The target was a DUF370 domain-containing protein from a Thermotogota bacterium.

Target sequence: MDNLIRLTSGCFLVSDRIKAIFDVGSGIVKPLKKAAQESNLVIDLSFGKKTKSVVLMDSGHVILLPIPKSRIMKKMQGGMENER

Starting binder sequence: NLKIDAKNEKDVKAALFSLLHFGIKHAGKRDPESKEAEEFGERIGKAIVSKMTLEEMKKVILNGEFSFVNMSEEARKLFDELYKEVAEALKASQ

A model of the two together, with the target as the first chain:
Amino acid sequence: MDNLIRLTSGCFLVSDRIKAIFDVGSGIVKPLKKAAQESNLVIDLSFGKKTKSVVLMDSGHVILLPIPKSRIMKKMQGGMENER
Amino acid sequence: NLKIDAKNEKDVKAALFSLLHFGIKHAGKRDPESKEAEEFGERIGKAIVSKMTLEEMKKVILNGEFSFVNMSEEARKLFDELYKEVAEALKASQ
């Protein structure tokens, strides 16, 4: 059964479908985004805020998020920590 | 016995690719032994390393900028061992 985690207002991800989470400043982010853009697989969920993290999904989608990697990692560790 | 010349872009690229390919292949819910997982990990790993400078690649390795998740316990152990060997070899060469 897929587990939903709430990332931001109105935005949910299926947590067991996440492959990797990167801080936006990582050297991996630019080429990863470019590869996903070439296949039309970038989803920008920053909603006018500064992008802080980038998530690679099982589907190959690359998601841009305005919350830091550490917060996403924490939400994945436990359901009762989804309060934020 | 992993040997990496920190000044050789090809060596560092191969090391980083190995980490990315394994991590992308084994992370998440997809079957890591499928041809789809193998091909996806190869394609994305190559796309990433082909566009990184030597300094960027070394920084990713030395800082451990990997947050692969949803790996089996066995895959996690193997990844962590590979990462440790790569990081140690890179540090020894600098």

All structures of the binder with its target were computed models, so every binding outcome here is a prediction rather than a measurement.

The first step mutated the binder's Arg30 to Thr and Ser67 to Asn, and the pair was superior by the score. Arg30, in a loop, had lain against and hydrogen-bonded to target Asp58, whereas the shorter Thr30 made hydrogen bonds to both Asp58 and target Lys19. In another loop, Asn67 kept the backbone pairing with target Ile21 but lost serine's side-chain hydrogen bonds to Ile21 and target Lys69. Neither mutation could be credited alone. Both entered the parent sequence, the best design so far, on which each new step was built.

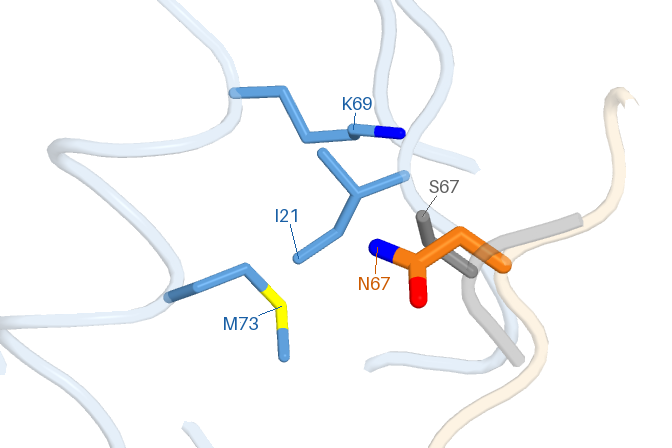
Ser67 to Asn, with the old side chain in gray, the new one in orange, and target Ile21, Lys69 and Met73 in blue. Only one of the repeated predictions is pictured each time, with dashes for its possible hydrogen bonds; some don't hold up in repeat predictions, and the text doesn't count them.

Phe17 to Lys, in the binder's first helix, was superior by the score and was carried forward. Neither residue had a lasting contact with the target, so direct contacts did not explain the gain. Elsewhere, binder Ile24 came against target Leu56, and binder Thr30 exchanged its bond to target Lys19 for a backbone hydrogen bond to target Asp58. The benefit may have been indirect.

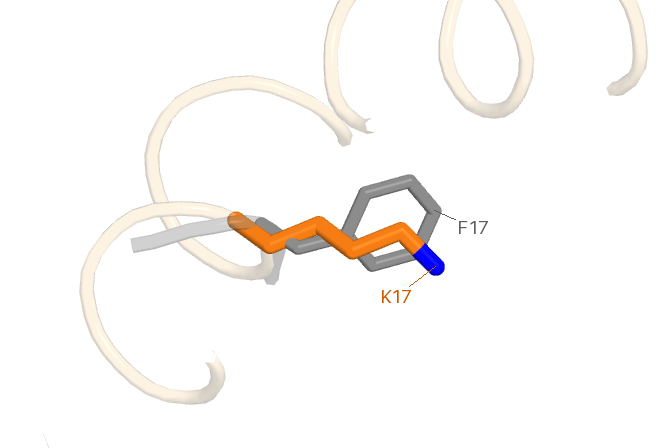
Phe17 to Lys, with no target residue near enough to draw.

Mutating Phe68 to Asn gave a design far inferior by the score, and the parent sequence stood. The aromatic ring of this loop residue had rested on Ala20 in a target strand. Asn68 instead paired its backbone with target Ile21 and touched target Lys69 and Met73, which suggested that the loop had shifted. Alanine is small and leaves room for a large nonpolar partner, a role that asparagine probably could not fill.

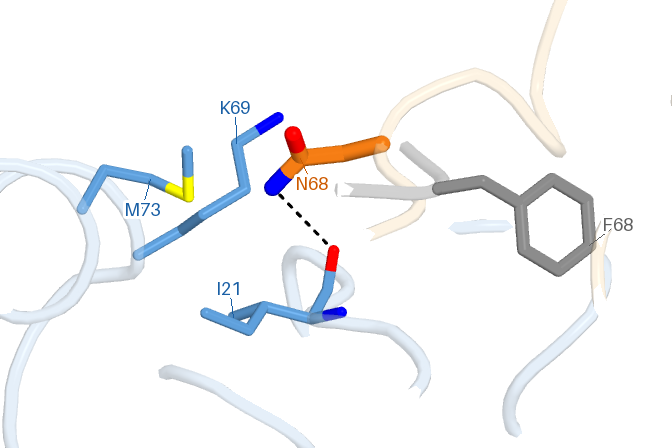
Phe68 to Asn, with the old binder laid onto the new pose, beside target Ile21, Lys69 and Met73.

Phe40 to Tyr, in the binder's second helix, left the score about level and was not kept. Phenylalanine had touched target Lys19, Leu56 and Gly60, while tyrosine retained only Gly60. The added hydroxyl found no hydrogen-bond partner on the target, yet the lost contacts carried no evident cost.

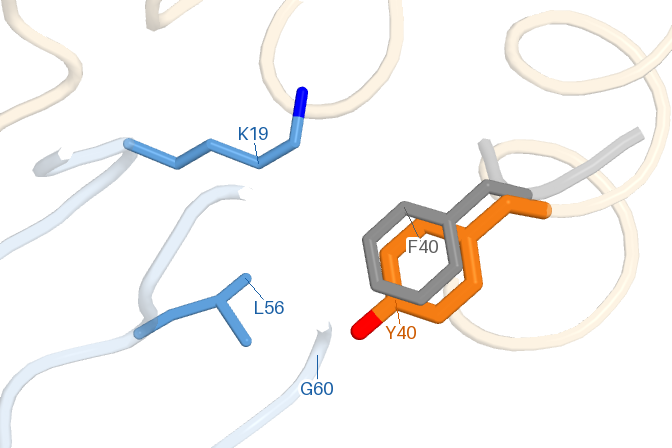
Phe40 to Tyr, shown with target Lys19, Leu56 and Gly60.

The next step, Lys25 to Val, made no real difference to the score. Both residues at this first-helix position only grazed target Lys19, so trading a long, charged side chain for a short, nonpolar one had little at the interface to disturb. The parent sequence kept its lysine.

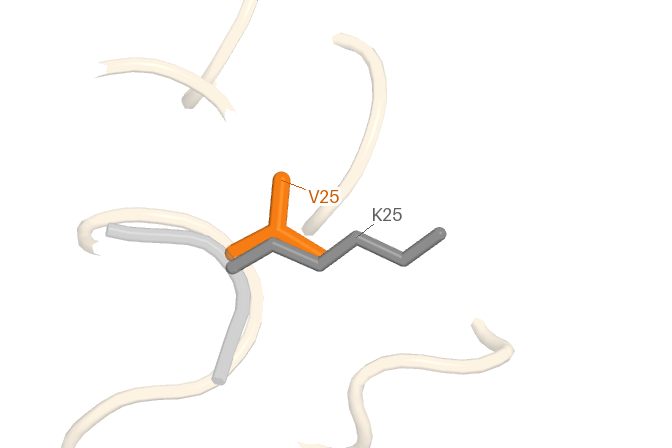
Lys25 to Val, with no target residue close enough to appear.

With Gly28 to Pro, the design was far inferior by the score and was set aside. The loop glycine had only brushed target Asp16, Ile18, Lys19 and Asp58. Proline pressed against target Arg17, Lys19 and Asp58, but the neighboring binder Lys29 lost its salt bridge to Asp16. Glycine can adopt backbone angles that proline's ring forbids, and the loop may have needed that freedom to position its polar groups.

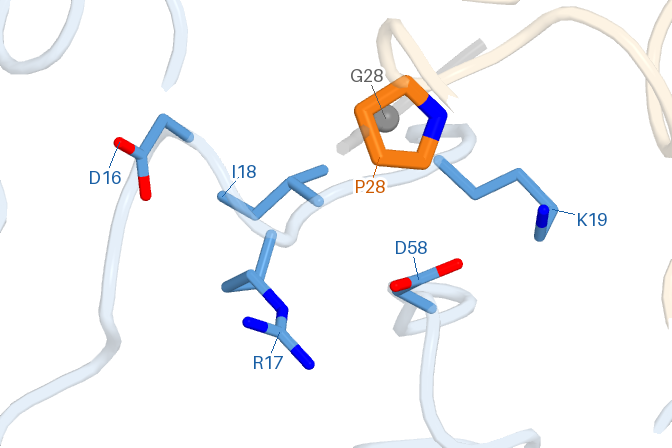
Gly28 to Pro among target Asp16, Arg17, Ile18, Lys19 and Asp58.

Ile44 to Phe and Glu65 to Gln, made together, were inferior by the score, and neither was retained. In the second helix, Ile44 had scarcely reached target Leu32, while the larger phenylalanine met both Leu32 and target Leu56. In the loop, Gln65 gave up glutamate's hydrogen bond to target Ser26 and only skimmed target Lys69. Losing a charged acceptor for the serine hydroxyl could have been the cost, as could crowding by the new ring; this step did not separate the two.

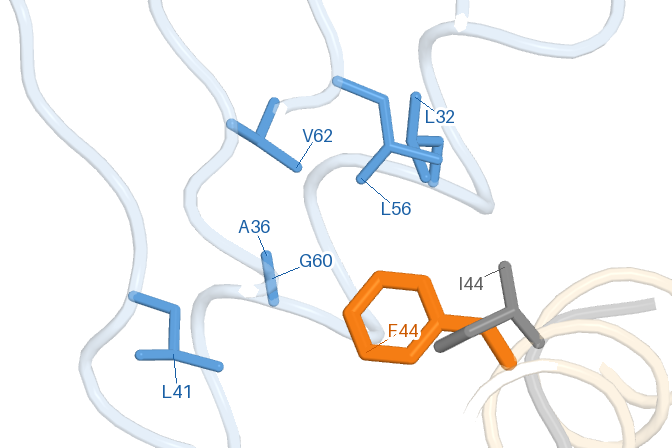
Ile44 to Phe, with target Leu32, Ala36, Leu41, Leu56, Gly60 and Val62.

Pairing Leu20 to Val with Lys29 to Pro proved inferior by the score, leaving the parent sequence unchanged. The shorter Val20, in the first helix, lost leucine's faint contact with target Ile28. Pro29 lay against target Arg17 and Asp58 but lacked lysine's salt bridge to target Asp16 and its backbone hydrogen bond to Asp58. With neither a charge nor a backbone NH, proline was a plausible cause, although it was not tested alone.

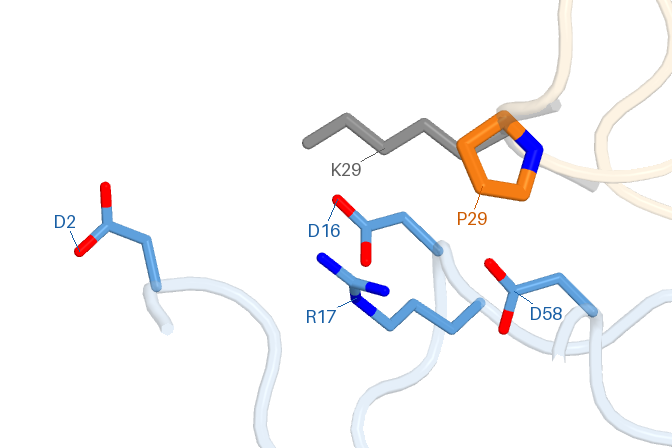
Lys29 to Pro near target Asp2, Asp16, Arg17 and Asp58.

Phe66 to Leu was superior by the score and became part of the parent sequence. Both side chains at this loop position leaned on target Ile28. With leucine, however, binder Leu20 also settled against Ile28, binder Lys51 reached target Lys34, and binder Asn67 added a hydrogen bond to the backbone of target Ile21. The smaller side chain probably preserved the hydrophobic contact while letting its surroundings fit more closely.

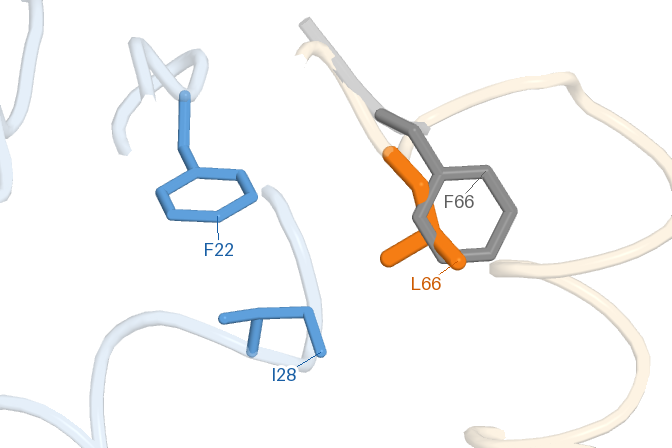
Phe66 to Leu beside target Phe22 and Ile28.

By the score, Lys29 to Arg was on a par with the parent sequence, and it was not adopted. Arginine preserved the salt bridge to target Asp16 and the backbone hydrogen bond to target Asp58. It added a backbone pairing with Asp16 but also brought its positive charge close to target Arg17. These effects may have offset each other, and either basic residue seemed to serve.

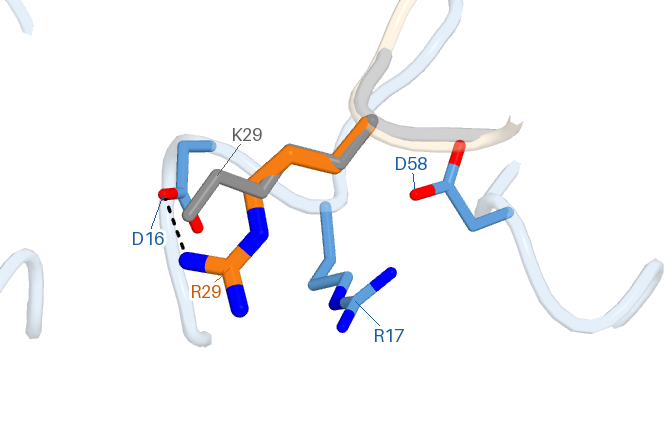
Lys29 to Arg, with target Asp16, Arg17 and Asp58.

Lys51 to Gln, in the second helix, scored about the same, so lysine stayed. Glutamine kept the contacts with target Pro31 and Lys34 and added a hydrogen bond to the Pro31 backbone, while binder Phe40 lost touch with target Leu56. A positive charge at this binder position appeared to be dispensable.

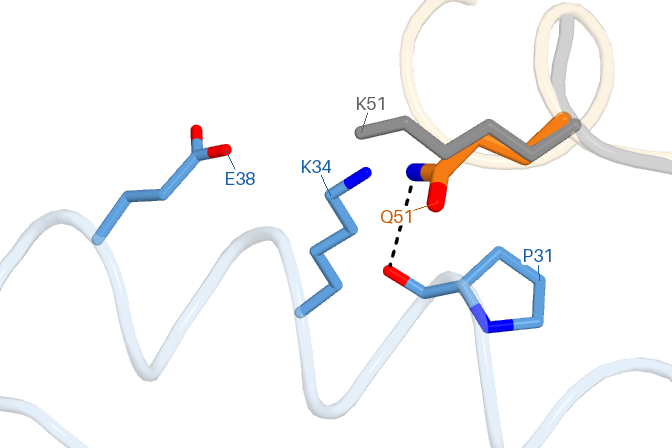
Lys51 to Gln alongside target Pro31, Lys34 and Glu38.

Changing Ala47 to His, one helical turn away, was neither superior nor inferior by the score and was not carried forward. Alanine had hardly reached target Pro31 and Ala35. Histidine touched both and hydrogen-bonded to the Pro31 backbone, but binder Lys51 lost its contact with target Lys34, so the gains and losses may have balanced.

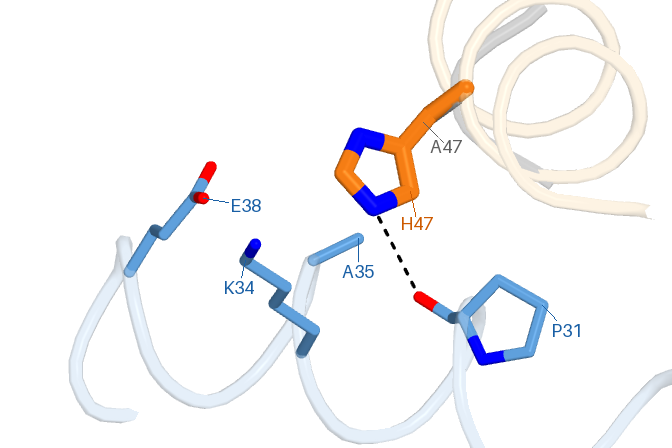
Ala47 to His, with target Pro31, Lys34, Ala35 and Glu38.

The step combining Glu65 to Met and Phe68 to Trp came out far inferior by the score, and both mutations were dropped. Met65 still touched target Ser26 but lost the hydrogen bond, while Trp68 remained on target Ala20. Farther off, binder Lys29 and Thr30 lost their backbone hydrogen bonds to target Asp58. The bulkier ring may have displaced the binder, though its effect could not be separated from the missing bond to Ser26.

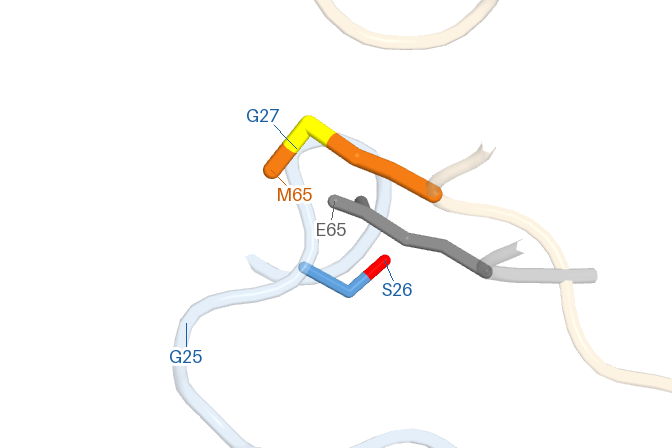
Glu65 to Met next to target Gly25, Ser26 and Gly27.

Leu66 to Trp was inferior by the score, and leucine remained in the parent sequence. Where leucine had nestled against target Ile28, tryptophan found no steady partner. The flanking binder residues also lost hydrogen bonds, Glu65 to target Ser26 and Asn67 to the backbone of target Ile21. Since leucine had also outscored phenylalanine here, the site seemed to suit a compact aliphatic group better than an aromatic ring.

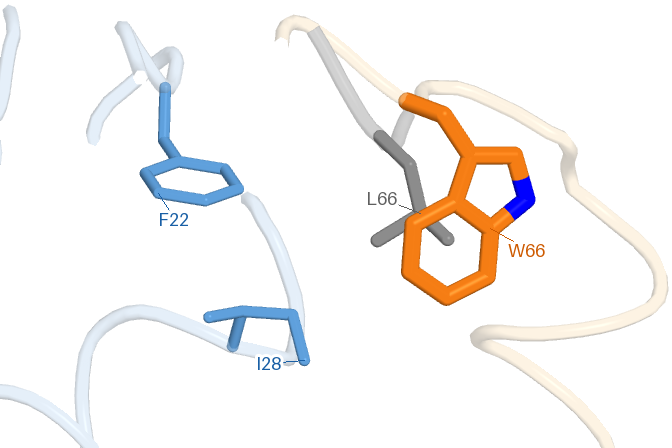
Leu66 to Trp, shown with target Phe22 and Ile28.

Asn70 to Tyr produced a design inferior by the score, which was discarded. The loop asparagine had hydrogen-bonded to the backbones of target Ser15 and Ile18. Tyrosine kept a bond to Ser15 and reached target Met76 and Met80, but lost the bond to Ile18; binder Lys29 and Thr30 also lost their backbone bonds to target Asp58. A small amide can bridge nearby backbone groups, and the extra nonpolar contact apparently did not make up for that.

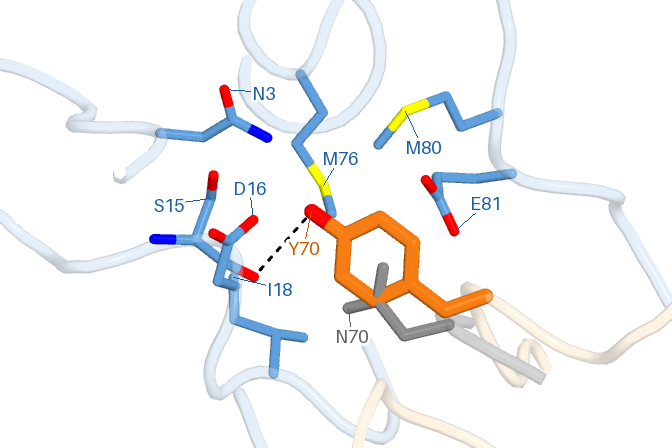
Asn70 to Tyr amid target Asn3, Ser15, Asp16, Ile18, Met76, Met80 and Glu81.

By the score, Ala27 to Arg was far inferior, so alanine was retained. This loop alanine had sat against target Lys19 and hydrogen-bonded to it through the binder backbone. Arginine still touched Lys19 and bonded to the backbone of target Asp58, but the bond to Lys19 passed to binder His26, and binder Lys29 lost its salt bridge to target Asp16. A long, positive side chain beside a target lysine probably forced the loop to rearrange.

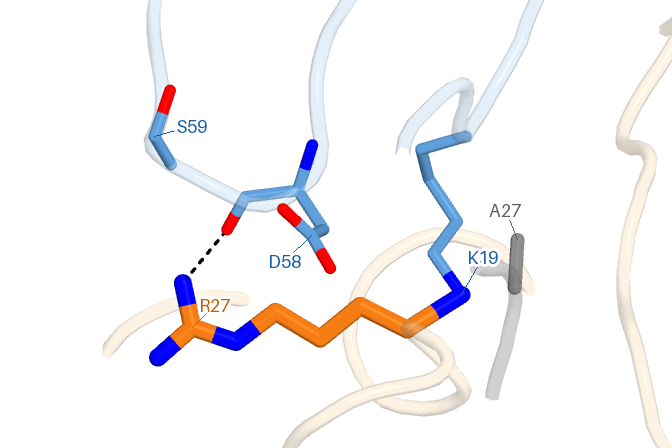
Ala27 to Arg near target Lys19, Asp58 and Ser59.

Ile48 to Glu, in the second helix, was inferior by the score and was not kept. Isoleucine had covered target Ile28 and Leu32, whereas glutamate touched target Pro31 and Leu32. Binder Val60 also lost Ile28, and binder Lys51 parted from target Pro31 and Lys34. Burying a carboxylate against nonpolar side chains is costly, which likely loosened this patch in the model.

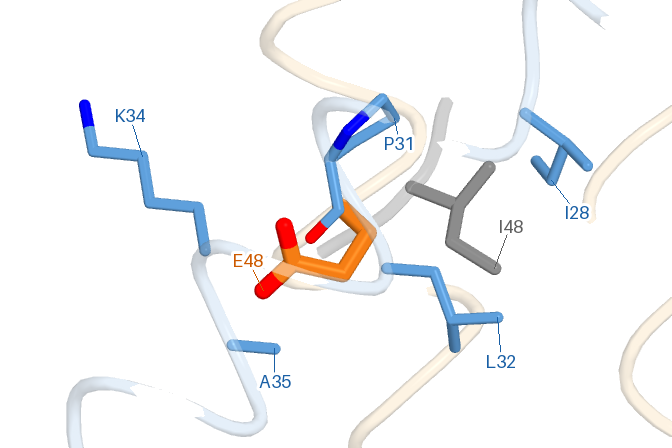
Ile48 to Glu, with target Ile28, Pro31, Leu32, Lys34 and Ala35.

Together, Lys51 to Phe and Asn70 to Gln were inferior by the score, and the parent sequence stood. Phe51 added target Ala35 to lysine's contacts. Gln70 kept asparagine's hydrogen bonds, added one to the backbone of target Asp16 and touched target Met76. However, binder Lys29 lost its salt bridge to Asp16, and binder Thr30 lost a hydrogen bond to target Asp58. Those losses may have outweighed the local gains, but neither mutation could be blamed alone.

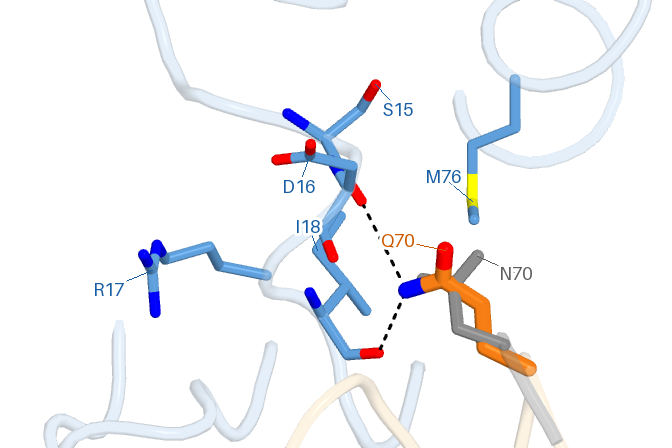
Asn70 to Gln beside target Ser15, Asp16, Arg17, Ile18 and Met76.

The best design overall carried Phe17 to Lys, Arg30 to Thr, Phe66 to Leu and Ser67 to Asn. It was far superior to the starting binder by the score, and its interface was predicted with confidence.

Final binder sequence: NLKIDAKNEKDVKAALKSLLHFGIKHAGKTDPESKEAEEFGERIGKAIVSKMTLEEMKKVILNGELNFVNMSEEARKLFDELYKEVAEALKASQ

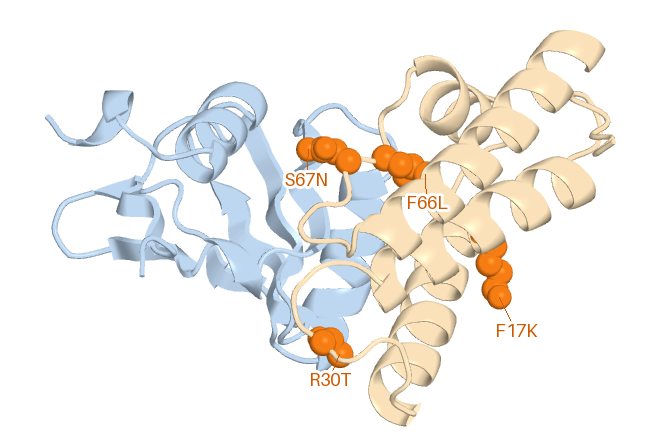
The whole final complex, with the target in pale blue, the binder in pale orange and the side chains that differ from the start as orange spheres.

Against this target, the predictions favored a binder loop running along a target strand, with binder Asn67 and Val69 pairing backbone to backbone with target Ile21 and Lys19. In that loop they preferred Phe68 over target Ala20 and the short amide of Asn70 at the backbones of target Ser15 and Ile18. Binder Glu65 supplied a hydrogen bond to target Ser26, though it was only ever changed alongside another residue.

Around target Ile28 and Leu32, the models favored medium-sized aliphatic side chains, notably binder Ile48 and Leu66, joined by Leu20, Met52 and Val60. Near target Asp16, Lys19 and Asp58, they favored a binder loop with small Ala27, flexible Gly28 and a basic residue at 29, with Thr30 adding hydrogen bonds. Binder positions 25, 40, 47 and 51 tolerated the single mutations tried, and position 17, without steady target contact, did better with lysine than phenylalanine. The predictions argued against arginine at binder position 27, proline at 28, a negative charge at 48, aromatic rings at 66 or 70 and a small polar residue at 68. Added contacts generally brought no predicted benefit when they came at the expense of the salt bridge to target Asp16.